The starting design was a 63-residue minibinder whose two helices sat against a DUF2267 domain-containing protein from Streptomyces.

Target sequence: MRQKALAEEARVQAAKLAKVADAVRGALKKAAREQSTSSWATLRRRLGSALPRLSADEQIEVLYQVDRNTSPDEPLLSTLLPVNDPGIAPAFRKAAARLGVDLPDDPGDLRDALDADVQRLHDLWRHR

Starting binder sequence: SPAADRALEASLKRQIKETIAQWSAIRKSGDESPASIARMAQLRRILRELNTQLRILKRRMAQ

Every structure and binding outcome described here came from computation, not experiment.

The binder rested mainly on two target loops and the helix ends leading into them. On its first helix, I20 met target D73, W23 lay across target N69, T70 and P72, and R27 hydrogen-bonded to target N69 and the backbone of R68. E32, in the binder's connecting loop, formed a salt bridge with target R68. On the second helix, A41 touched target L99 and R45 touched target G100. Binder R44 hydrogen-bonded to the backbone of target T70 and leaned on P72, while binder L47 covered target P72 and D73.

The first mutant carried R48E, and its complex with the target was predicted to be looser than that of the starting design. R48, on the binder's second helix, had only grazed target V101, yet the mutant could not be placed reliably. So faint a contact explains little, although a glutamate may have been unwelcome near the target's acidic D102.

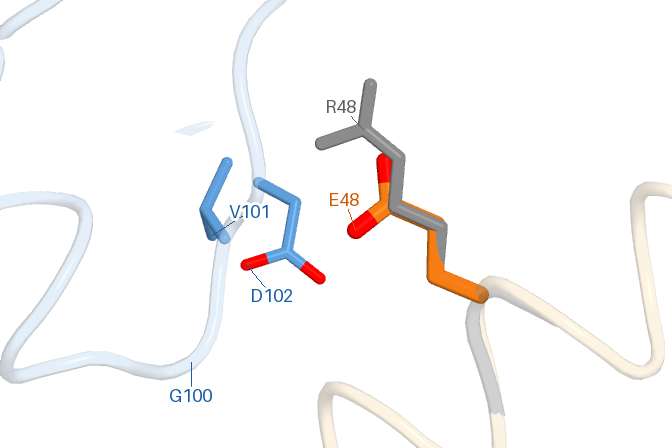
R48E is shown near target G100, V101 and D102, with the old side chain in gray, the new one in orange and target residues in blue. In every panel, a dashed line is a polar contact in that particular model; the text goes by what most predictions agree on, which may be fewer bonds.

According to the prediction, the R45E mutant bound far worse than the running best, still the starting design. The arginine had rested against target G100, and with glutamate no dependable pose emerged. This charge reversal also lay near target D102, which suggested repulsion.

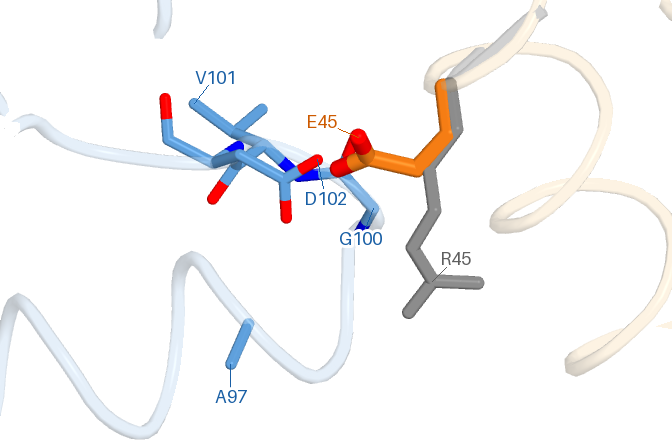
R45E is shown with target A97, G100, V101 and D102.

After R45L, the binder showed a predicted gain in affinity over the running best. Leucine gave up the contact with target G100 and found no steady partner, but binder M40 now settled against target L99. The benefit may therefore have come indirectly, through this hydrophobic pairing. R45L was carried forward as the running best.

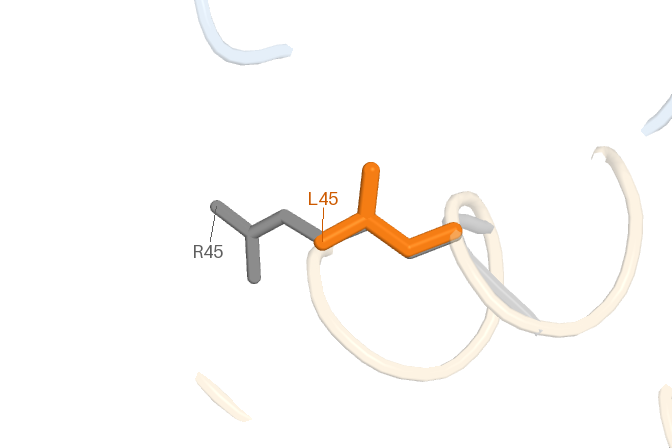
R45L is shown in the new pose, with no target residue near enough to draw.

With I20V added, the binder was expected to bind much more loosely. Isoleucine and valine both touched target P72, so the contacts did not explain the size of the loss. Valine is one carbon smaller and may have fitted the proline ring less closely.

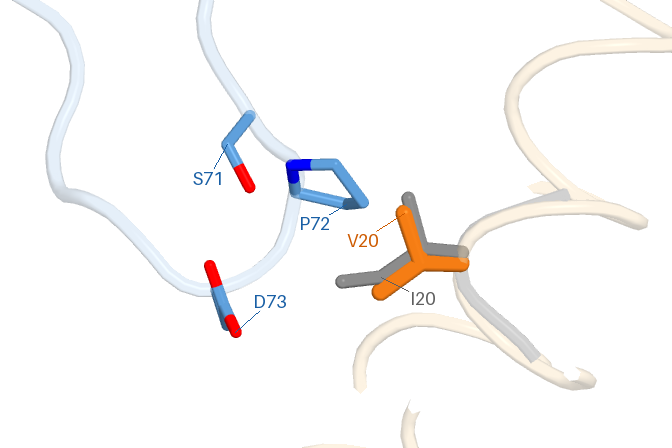
I20V is shown beside target S71, P72 and D73.

Against the running best, the R27N mutant lost heavily on predicted affinity. Despite lying near the like charge of target R68, the binder's arginine had hydrogen-bonded to that residue's backbone and to N69. The shorter asparagine merely touched N69. The pose shifted, bringing binder W23 onto target N69, T70 and S71 but separating binder I20, E32 and M40 from target P72, R98 and L99, respectively.

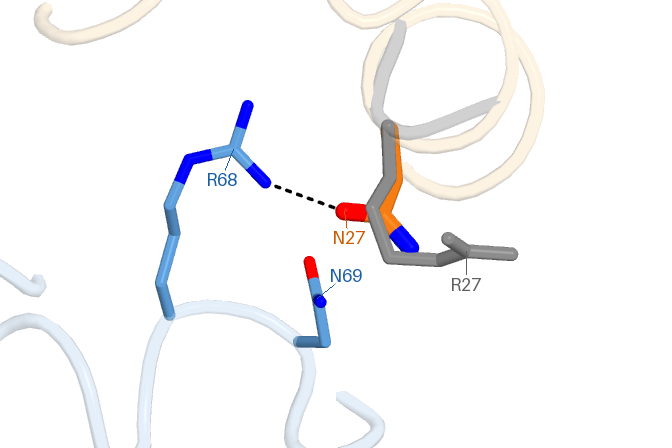
R27N is shown with target R68 and N69.

The complex with the binder bearing R27M was modelled as far looser than with the running best. Methionine touched target N69, and the binder took a different pose. Its side chain is long but cannot donate hydrogen bonds, so the two replacements together suggested that this site needed both reach and polarity.

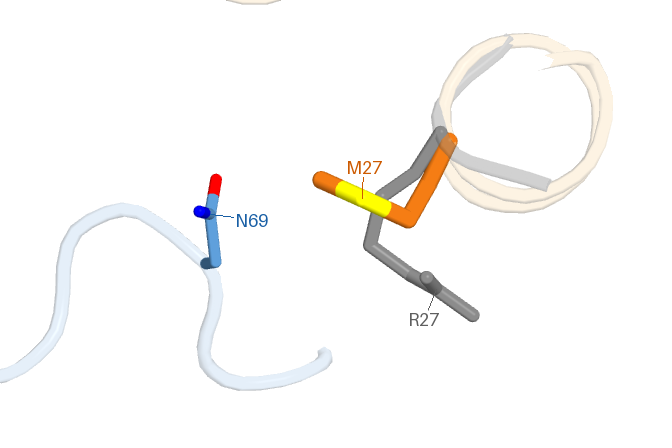
R27M is shown next to target N69.

The prediction had the I37L mutant binding worse than the running best. On the binder's second helix, isoleucine had skimmed target A97, R98 and G100, whereas leucine pressed against R98. That fuller contact brought no benefit, and the contacts gave no clear reason for the loss.

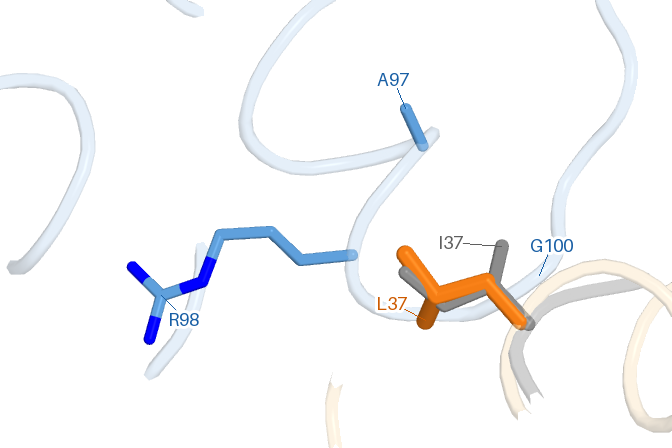
I37L is shown with target A97, R98 and G100.

After E32R, the binder showed a large computed loss in affinity. In the running best, its loop glutamate formed a salt bridge with target R98. Arginine held no lasting contact and the binder sat differently, plausibly because attraction to a basic patch had become repulsion.

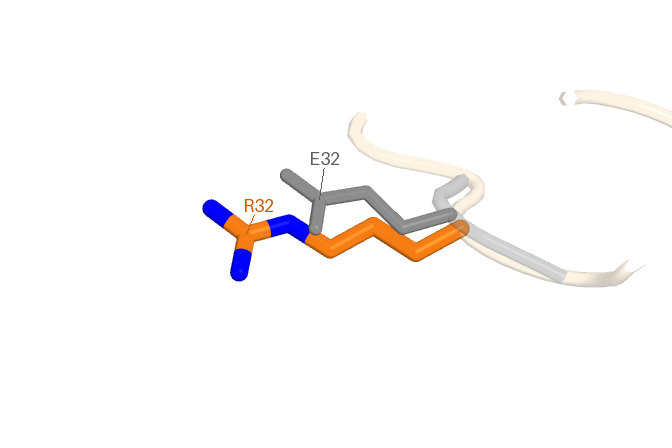
E32R is shown in the new pose, without any target residue in drawing range.

After R44Q, the binder was expected to bind far more loosely. R44 had hydrogen-bonded to the backbones of target P72 and L99 while lying against P72 and V101, tying the two stretches of the site together. The mutant had no convincing pose. Glutamine, shorter and with fewer hydrogen-bond donors, probably could not span that gap.

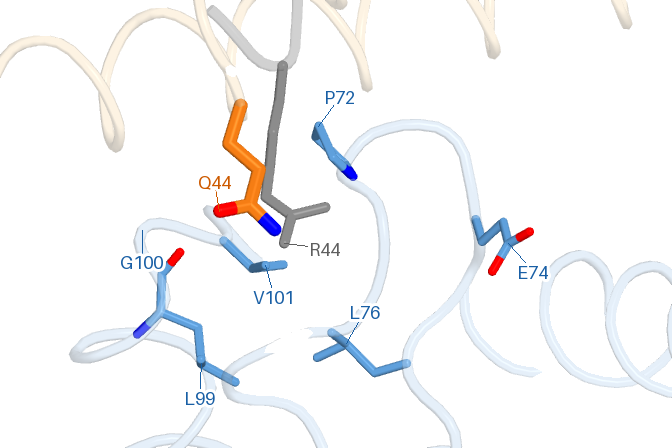
R44Q is shown among target P72, E74, L76, L99, G100 and V101.

Set against the running best, the I37V mutant lost by a wide margin on modelled affinity. Light contacts with target A97, R98 and G100 gave way to a brush with R68 as the pose shifted. Binder W23 gained target N69, and binder R44 bonded to the backbone of target T70, but binder E32, M40 and A41 lost target R98, L99 and G100, respectively. Isoleucine may have helped to seat its neighbours.

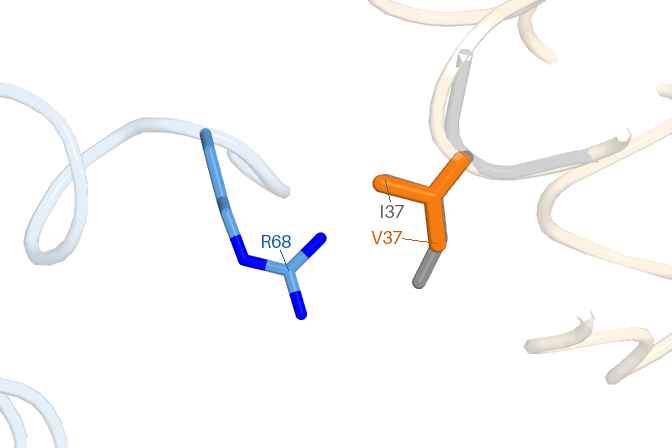
I37V is shown near target R68.

The complex formed with the E32A mutant was computed to be looser than with the running best. Alanine removed the salt bridge to target R98 and made no stable contact in its place. The penalty was smaller than for E32R, consistent with losing an attraction without adding a repulsion.

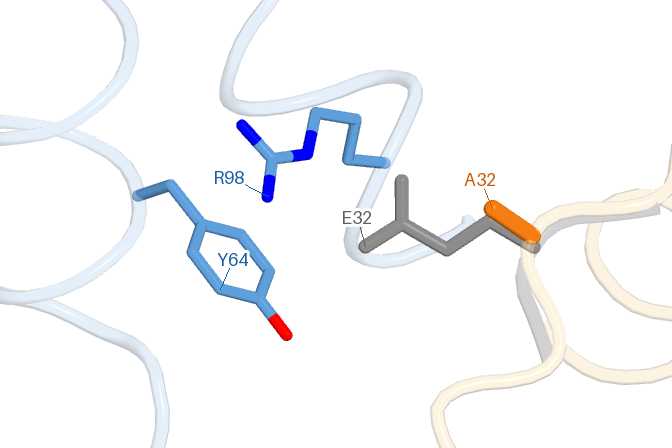
E32A is shown with target Y64 and R98.

According to the prediction, the L47Y mutant bound about as well as the running best, which stayed in place. Tyrosine covered target P72 and D73 as leucine had. In a shifted pose, binder W23 gained target N69, T70 and S71, while binder I20 left target P72 and binder R27 lost its bond to the backbone of target R68. These changes may have roughly cancelled.

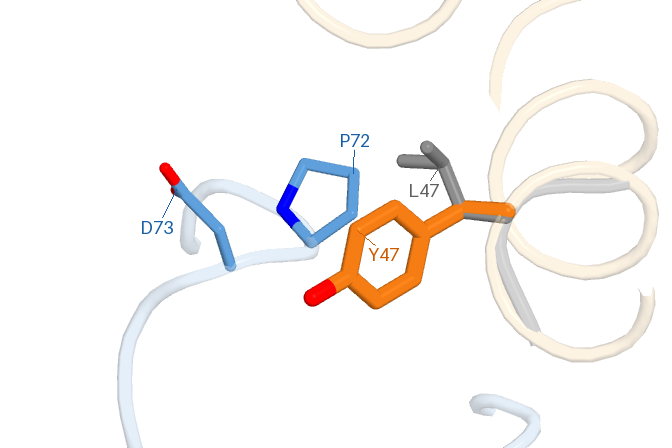
L47Y is shown against target P72 and D73.

After I20N, the binder showed a steep drop in predicted affinity. Isoleucine had lain against target P72, and the asparagine mutant could not be positioned with confidence. A polar amide was presumably a poor partner for the nonpolar proline ring.

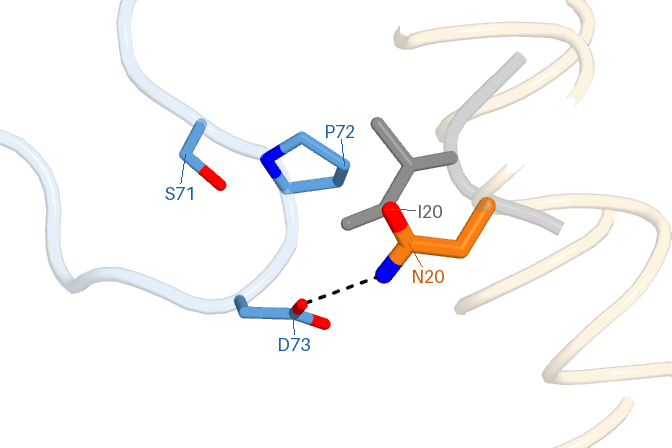
I20N is shown with target S71, P72 and D73.

With I20L, the binder was predicted to bind more loosely. Leucine still reached target P72, and binder R27 and E32 gained hydrogen bonds to target Y64. However, R27 lost its bond to target N69, and binder M40 and R44 lost their holds on target L99. Leucine cost less than valine or asparagine, suggesting that nonpolar bulk mattered here and that isoleucine's branching fitted best.

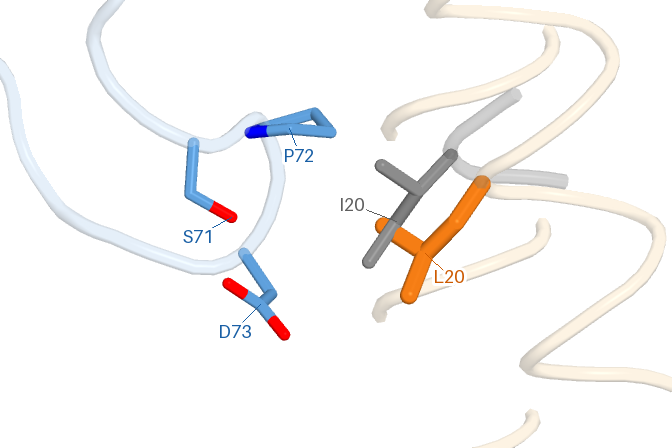
I20L is shown alongside target S71, P72 and D73.

Against the running best, the L47A mutant won on predicted affinity. Alanine kept the contact with target P72 and released D73. The pose shifted, laying binder W23 along target N69, T70 and S71 and drawing binder R27 away from target R68, which ended both a hydrogen bond and a close approach of positive charges. Tyrosine had caused a similar rearrangement without a gain, so the small side chain may have allowed a snugger fit. L47A joined R45L in the running best.

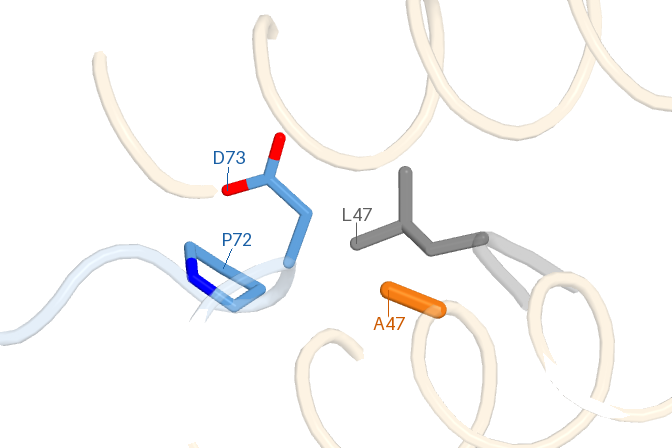
L47A is shown with target P72 and D73.

The next mutation, L45R, restored the original arginine, and the complex was predicted to be tighter than with the running best. Leucine had offered only a backbone-to-backbone hydrogen bond with target G100. Arginine lay against G100, bonded to the backbone of target A97 and formed a salt bridge with target D102. Leucine had been preferred while L47 was present, so the shift accompanying A47 probably brought these partners within reach. This mutant became the running best.

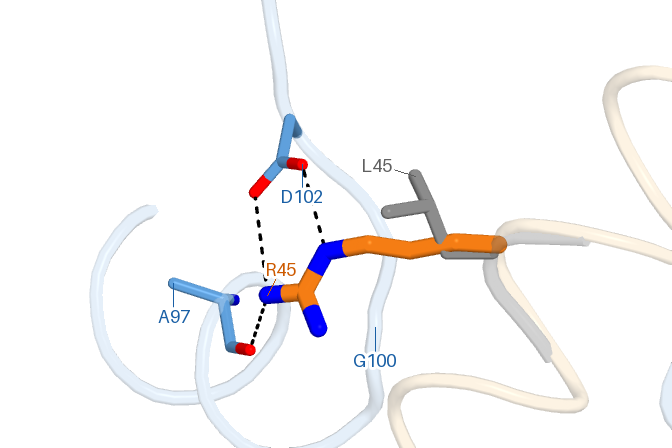
L45R is shown with target A97, G100 and D102.

Tried on this new background, the I37L mutant was predicted to bind much like the running best and was not kept. Both side chains only brushed target Y64. The earlier penalty may have faded because leucine no longer pressed on target R98.

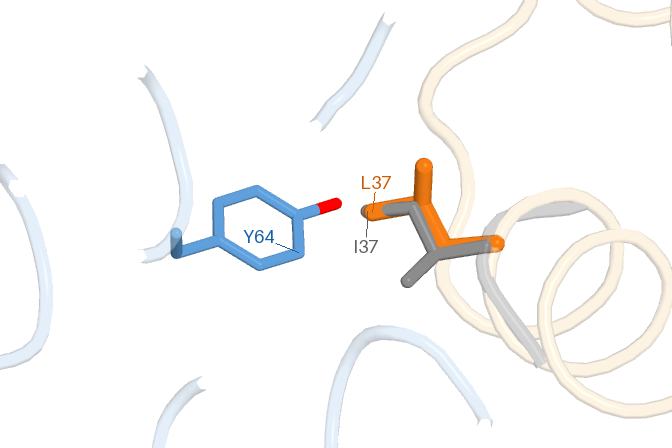
I37L is shown near target Y64.

The best design overall had this sequence: SPAADRALEASLKRQIKETIAQWSAIRKSGDESPASIARMAQLRRIARELNTQLRILKRRMAQ

It differed from the start by L47A alone, yet was predicted to bind far better, with a confidently modelled interface. Binder I20, W23, R44 and A47 gathered around target P72, and R44 bonded to the backbones of target T70, S71 and L99. Binder E32, R45 and R48 formed salt bridges with target R68, D102 and D117, respectively, although binder R48 and R55 also lay near the like charge of target R120.

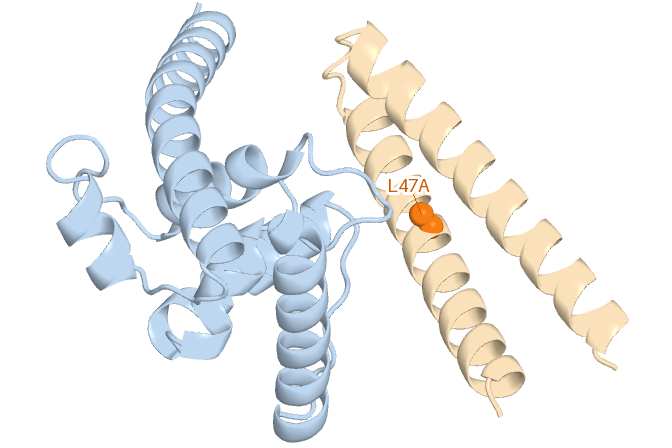
The whole final complex is shown with the target in pale blue, the binder in pale orange and the L47A side chain as orange spheres.

Taken together, the predictions favored a binder that cupped the target's P72 loop with nonpolar side chains: isoleucine at binder position 20, a small alanine at 47, and tryptophan at 23, though that residue was never varied. They favored arginine at 44 to bridge the target's backbone, arginine at 27 beside target N69, and isoleucine at 37. Around this core they favored complementary charge, with glutamate at 32 facing target R68 or R98, and arginines at 45 and 48 facing target D102 and D117. Arginine beat leucine at 45 only once A47 was present. The changes to avoid, by these predictions, were charge reversals at 32, 45 or 48, loss of the acid at 32, shorter neutral residues at 27 or 44, valine at 37, and smaller, polar or differently branched residues at 20.